Nanobody replacements against a bacterial glycosyltransferase 2-like protein

The binder covers a surface near the start of the target chain, where an extended stretch of strand and loop lies beside a short helix and the loop that follows it. The patch mixes hydrophobic side chains with acidic ones. The target is a bacterial glycosyltransferase 2-like domain-containing protein, possibly just one domain of it, and the binder is a nanobody. All structures and effects on binding described here are computed, with none measured in a laboratory.

Target sequence: METTLDLHPQPRIDVHLLTLDEPQHWREECLASLVGAPIRLHLLPGIPGRVGQARAAGFARGALPLVSFVDPDDRYEAAASAALADALDACPQAVLAYTDEALIDEHGDSLGVRRLAYSAFQHAHSASHVHGLIVMRRSAVDPVLTRIADLDAGAEWLLTRLVARQGSVLHLPLVGRHWRQHPNQHHRRARSMASGPLPNLATP

Starting nanobody: QVQLQESGGGLVQAGGSLRLSCVASGRTPRSNLTVWFRQAPGKERKFVAAIWRGVENYAESVKGRFTISRDNAKNTVHLQMNSLKPEDTAVYYCHSINLELLEEYWGKGTQVTVSS

Residues are numbered sequentially along each chain, without an antibody numbering scheme. At the start, the binder's CDR3 loop reaches target T3, L5, L43 and the helix around E28, which CDR2 also meets. CDR1 rests on target V35, while framework residues cover target H8 to Q10, V35 and G36. Each trial makes replacements in the best design so far and is compared with it.

Trial 1. If the starting design acquires L102F, which way does binding move?

Prediction: Most likely downward. Binder L102, in CDR3, sits against target T3 and L43, and with phenylalanine the complex can no longer be placed reliably. Both side chains are hydrophobic, so the larger, flatter ring may simply be a poor fit. L102 stays.

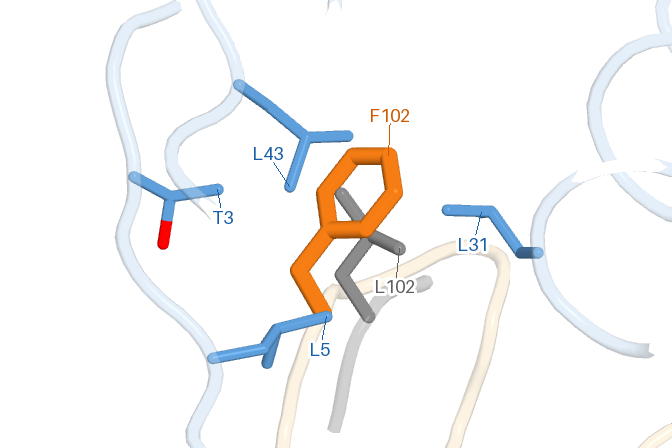
L102F is shown near target T3, L5, L31 and L43, with the old side chain in gray, the new one in orange and target residues in blue. Here and below, any dashes link polar atoms that lie close in one sampled model; the text goes by what most predictions agree on, which may be fewer bonds.

Trial 2. Would ordering E104Q give me a better binder than I have now?

Prediction: Yes, a better binder. Binder E104, in CDR3, lies against target L5. Glutamine keeps that contact and adds a hydrogen bond to the backbone of target D6. Its amide can donate a hydrogen bond where a carboxylate cannot, and shedding a negative charge near an aspartate may also help. E104Q is carried forward.

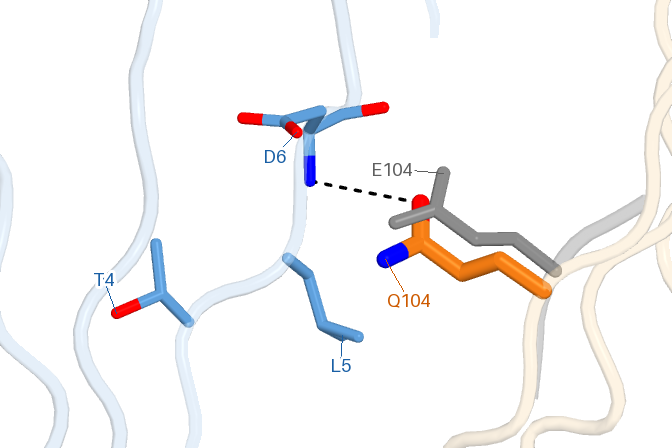
E104Q is shown with target T4, L5 and D6.

Trial 3. What does L99Y do to target engagement?

Prediction: Probably much weaker engagement. Binder L99, in CDR3, nestles against E28, L31 and A32 on the target helix. With tyrosine, no dependable binding arrangement emerges, perhaps because a long aromatic side chain has no room there. The replacement is dropped.

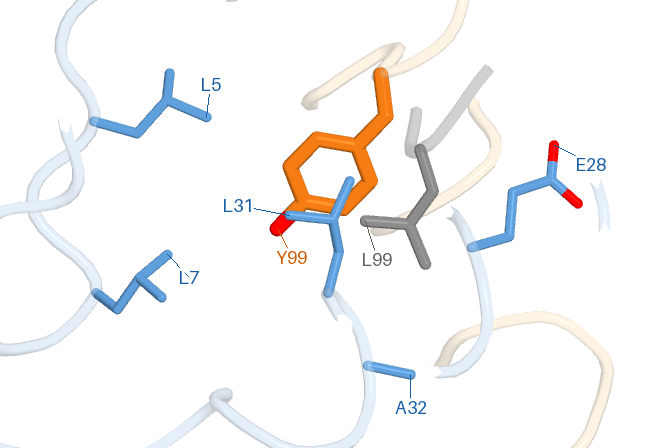
L99Y is shown with target L5, L7, E28, L31 and A32.

Trial 4. Does L99V leave binding intact?

Prediction: No, it badly impairs binding. The same helix contacts are at stake, and again the binder's position becomes uncertain. Valine is shorter than leucine and branches closer to the backbone, so it may fit poorly with the neighbours it has in this design. L99 is kept for now.

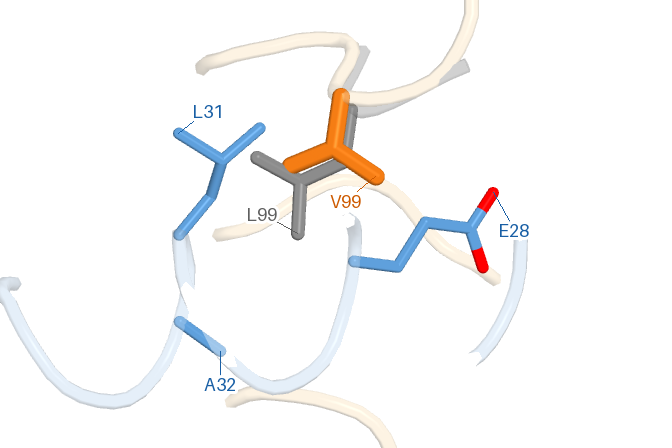
L99V is shown with target E28, L31 and A32.

Trial 5. How do N57R and E100R together affect the binder's recognition of the target?

Prediction: Recognition improves. In CDR2, binder N57 only grazes target V35, whereas arginine hydrogen-bonds to its backbone. In CDR3, binder E100 puts a negative charge near target E28, and arginine turns that likely repulsion into a salt bridge. Elsewhere, binder W106 gains contact with target P9, and binder A50 loses target V35. Either arginine could account for the gain, and both are carried forward.

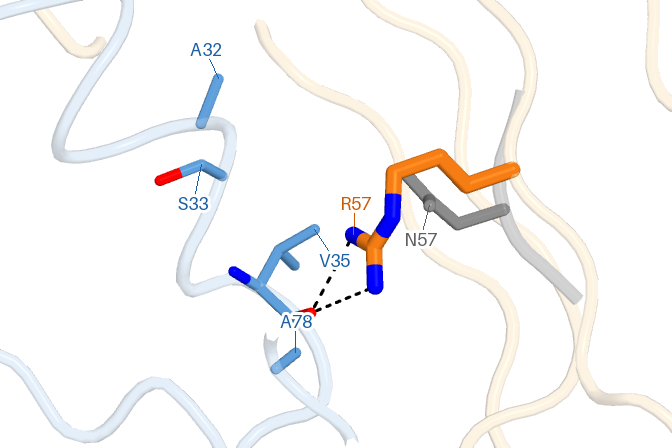
N57R is shown with target A32, S33, V35 and A78.

Trial 6. Are T34G, W52Y, I97V and L99V together likely to make the binder stickier?

Prediction: Yes, likely stickier. In CDR2, binder W52 leans on target E28, E29 and A32, while tyrosine keeps A32 and hydrogen-bonds to E28. Binder V99 retains target E28 and L31 but not A32. In CDR3, I97V gives up a faint touch on target L7, and CDR1 position 34 has no steady contact before or after. The bond from binder Q104 to target D6, which comes and goes between models, reappears.

No single replacement can take the credit. L99V was predicted to be very damaging alone, so its effect appears to depend on its surroundings, which now also include the arginines from trial 5. All four replacements are carried forward.

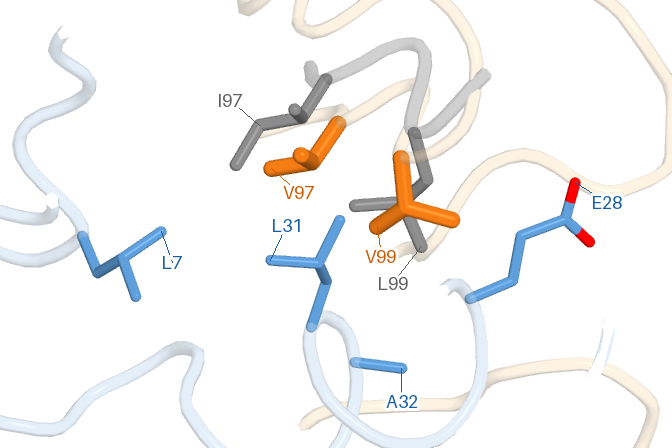
L99V and I97V are shown with target L7, E28, L31 and A32.

Trial 7. If the best design so far acquires Y52Q, which way does binding move?

Prediction: Most likely downward. Binder Y52 bonds to target E28 and covers A32, but glutamine loses the bond and only brushes A32. Framework E44 also loses contact with target Q10. A flexible polar side chain seems a poor substitute for a ring against this helix, and Y52 stays.

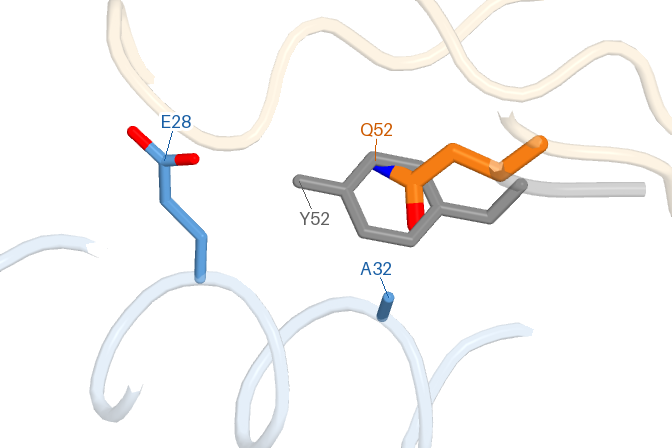
Y52Q is shown with target E28 and A32.

Trial 8. Would ordering L102N give me a better binder?

Prediction: No, a much worse one. Binder L102 touches target T3 and L43, whereas asparagine touches T3 and L5 and leaves L43. The bond from binder Q104 to the target D6 backbone goes too. Taken with trial 1, this suggests that the site needs both leucine's hydrophobic character and its shape. The replacement is rejected.

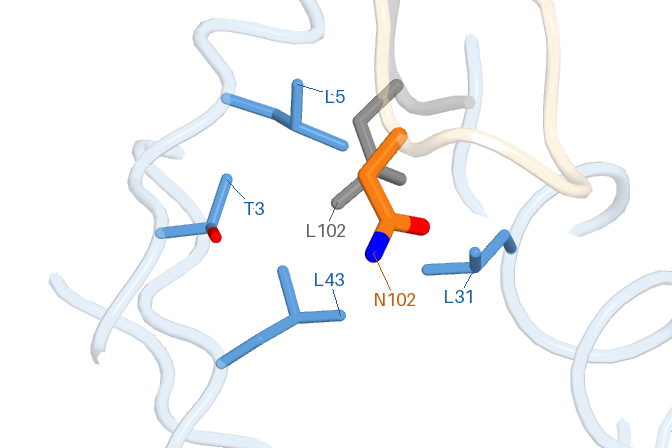
L102N is shown with target T3, L5, L31 and L43.

Trial 9. What do R57Q and L102K together do to target engagement?

Prediction: Probably much weaker engagement. At this stage binder R57 hydrogen-bonds to the backbone of target A32 and V35 and rests on S33, while binder L102 meets target T3 and L43. The variant cannot be positioned with any certainty. Glutamine has less reach than arginine, and lysine brings charge to a hydrophobic spot, so either could be responsible. Neither is kept.

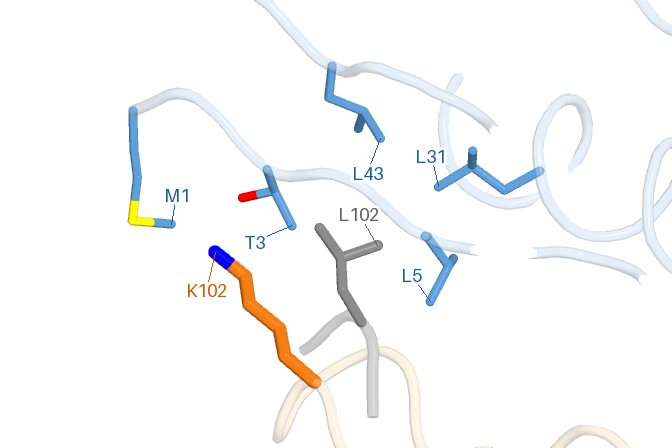
L102K is shown with target M1, T3, L5, L31 and L43, with the variant laid onto the earlier design's pose.

Trial 10. Do R53Y and R57A leave binding intact?

Prediction: No, they severely impair it. Binder R53, in CDR2, forms a salt bridge with target E28, and binder R57 holds the backbone of target A32 and V35. Tyrosine lacks the charge for the former, and an alanine side chain cannot hydrogen-bond. No trustworthy complex results, and the two effects cannot be separated. Both arginines stay.

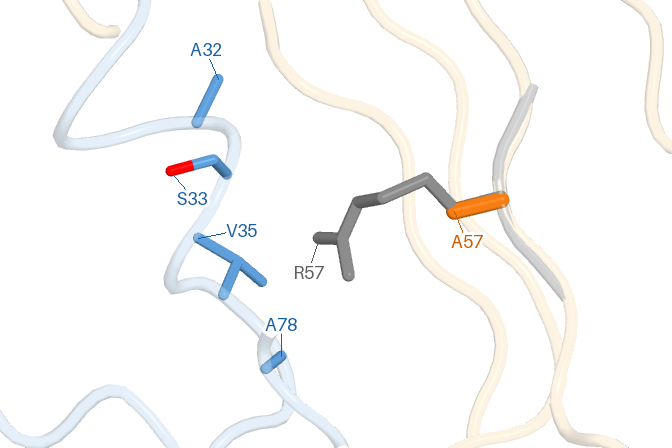
R57A is shown with target A32, S33, V35 and A78, with the variant laid onto the earlier design's pose.

Trial 11. How does L33Y affect recognition of the target?

Prediction: Recognition suffers greatly. Position 33, in CDR1, touches target A32 and V35 as either leucine or tyrosine, but the surrounding contacts shift. Binder V35 loses target V35, binder Y52 loses target A32, and binder E44 loses target Q10. Meanwhile, binder Q104 and W106 pick up packing against target D6 and H8, respectively. The bulky ring may be nudging the binder out of its seat. The replacement is dropped.

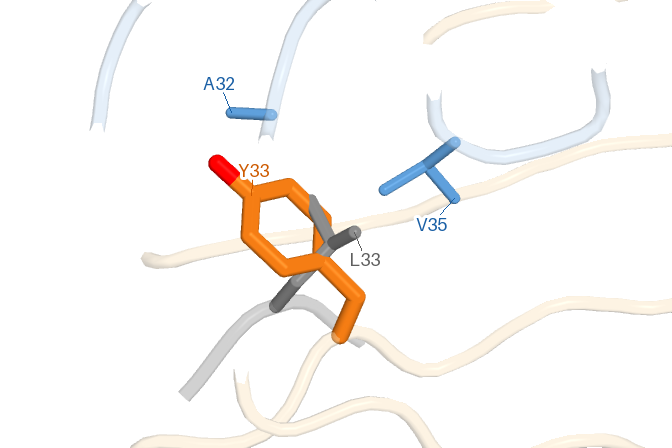
L33Y is shown with target A32 and V35.

Trial 12. Is L33V likely to make the binder stickier?

Prediction: Yes, likely stickier. Valine keeps leucine's contacts with target A32 and V35, while binder V35 loses its contact with target V35. These contacts do not explain the gain, although a compact side chain may sit more comfortably here, which would also fit the tyrosine result. L33V is carried forward.

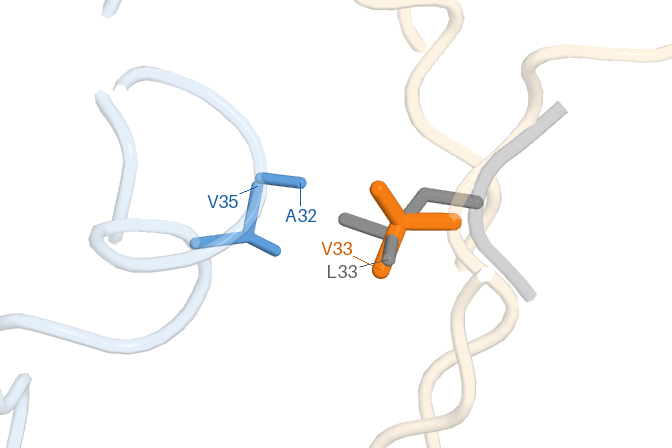
L33V is shown with target A32 and V35.

Trial 13. If the best design so far acquires E56P and E103S, which way does binding move?

Prediction: Probably nowhere; it stays about flat. Neither binder position, 56 in CDR2 or 103 in CDR3, has a lasting contact with the target before or after, which may be why the pair is tolerated. The best design so far is unchanged.

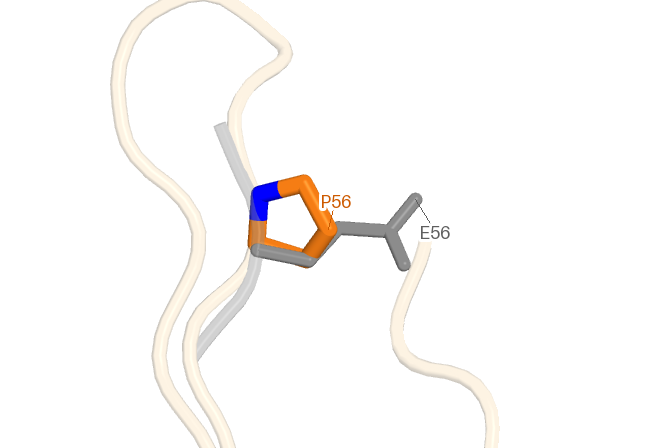
E56P is shown, with no target residue close enough to be drawn.

Trial 14. Would ordering Y52P give me a better binder?

Prediction: No, a worse one. Binder Y52 now lies against target A32, which proline scarcely reaches. As with glutamine, losing the aromatic ring seems to leave the helix less well covered, and proline may also constrain the CDR2 backbone. Y52 stays.

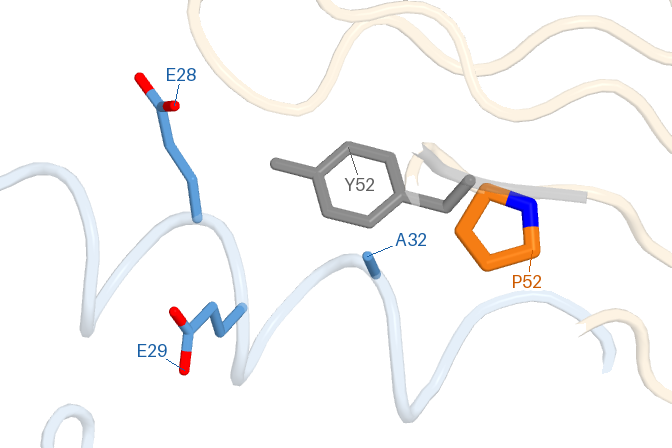
Y52P is shown with target E28, E29 and A32.

Trial 15. What do T28I, Y52F, N98D and L101E together do to target engagement?

Prediction: Probably little or no change. Binder F52 spreads over target E28, E29 and A32, where tyrosine touches only A32, and binder R53 regains its salt bridge with target E28. Binder positions 28 in CDR1 and 98 and 101 in CDR3 make no steady contact either way. The ring at 52 may matter more than its hydroxyl, though opposing effects could be cancelling. None of these replacements is kept.

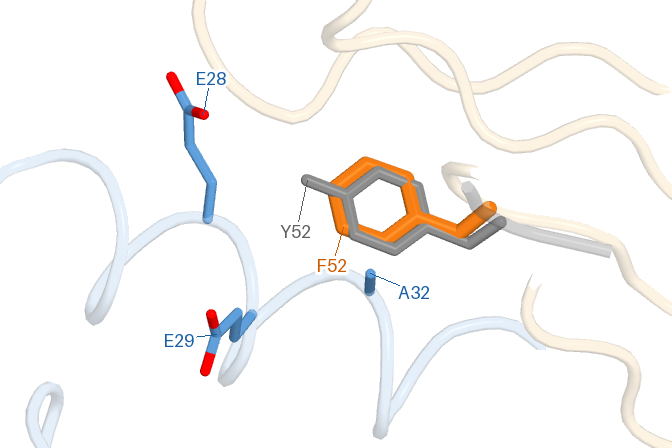
Y52F is shown with target E28, E29 and A32.

Trial 16. Does R57L leave binding intact?

Prediction: No, it impairs binding. Arginine's hydrogen bonds to the backbone of target A32 and V35 give way to glancing contacts with target V35 and A78. Binder V35 touches target V35 again, apparently without making up the loss. With position 57 changed alone, this supports the value of a long hydrogen-bond donor there. R57 stays.

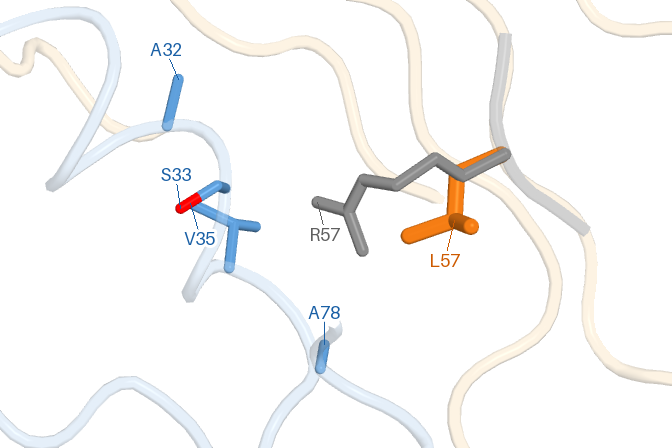
R57L is shown with target A32, S33, V35 and A78.

Trial 17. How do S31D and V97A together affect recognition of the target?

Prediction: Recognition suffers greatly. Binder V97 now touches target V35, as does alanine, and CDR1 position 31 has no steady contact in either form. Binder F37 gains target G36, while binder L102 loses target L43. A smaller residue at 97 might loosen CDR3, or the added negative charge might be unwelcome near this acidic surface, but the contacts do not settle it. Neither replacement is kept.

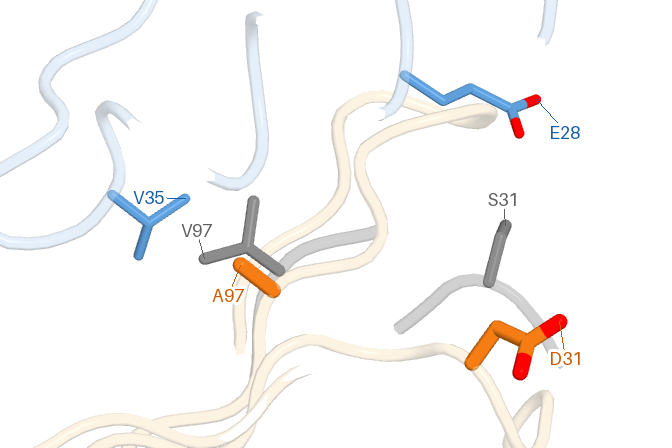
V97A and S31D are shown with target E28 and V35.

The best design overall comes from trial 12 and carries L33V, T34G, W52Y, N57R, I97V, L99V, E100R and E104Q. It is predicted to bind far better than the start, and its interface is modelled with confidence.

Final nanobody: QVQLQESGGGLVQAGGSLRLSCVASGRTPRSNVGVWFRQAPGKERKFVAAIYRGVERYAESVKGRFTISRDNAKNTVHLQMNSLKPEDTAVYYCHSVNVRLLEQYWGKGTQVTVSS

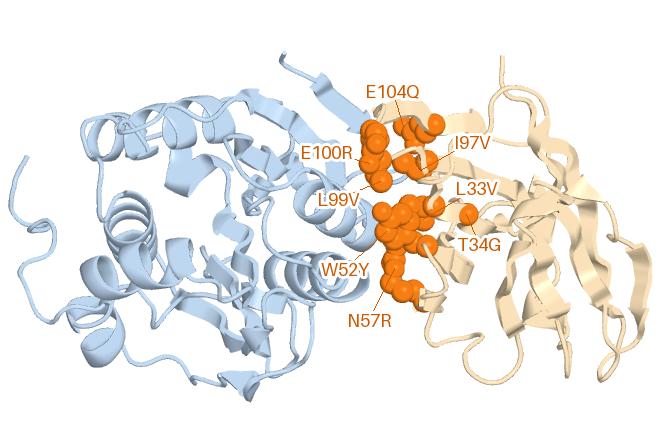
The whole final complex is shown with the target in pale blue, the binder in pale orange and the side chains that differ from the start as orange spheres.

What, then, does this target want from a binder? The predictions favor modest hydrophobic side chains at the close contacts: valine at binder 33 against target A32 and V35, and leucine at binder 102 against target T3 and L43. Valines at binder 97 and 99 meet target V35 and the helix, though valine at 99 succeeds only alongside other replacements. Binder 52 appears to need an aromatic ring over target A32. Framework F37, E44, R45, F47 and W106 complete the interface over target H8 to Q10 and G36, but none is varied in these trials.

Among polar residues, the predictions favor arginine at binder 57 and glutamine at binder 104, both bonding to the target backbone. Arginine at binder 100 pairs with target E28, although its contribution is never isolated. They argue against tyrosine at 33 or 99, phenylalanine or polar residues at 102, glutamine or proline at 52, and giving up the arginine at 57.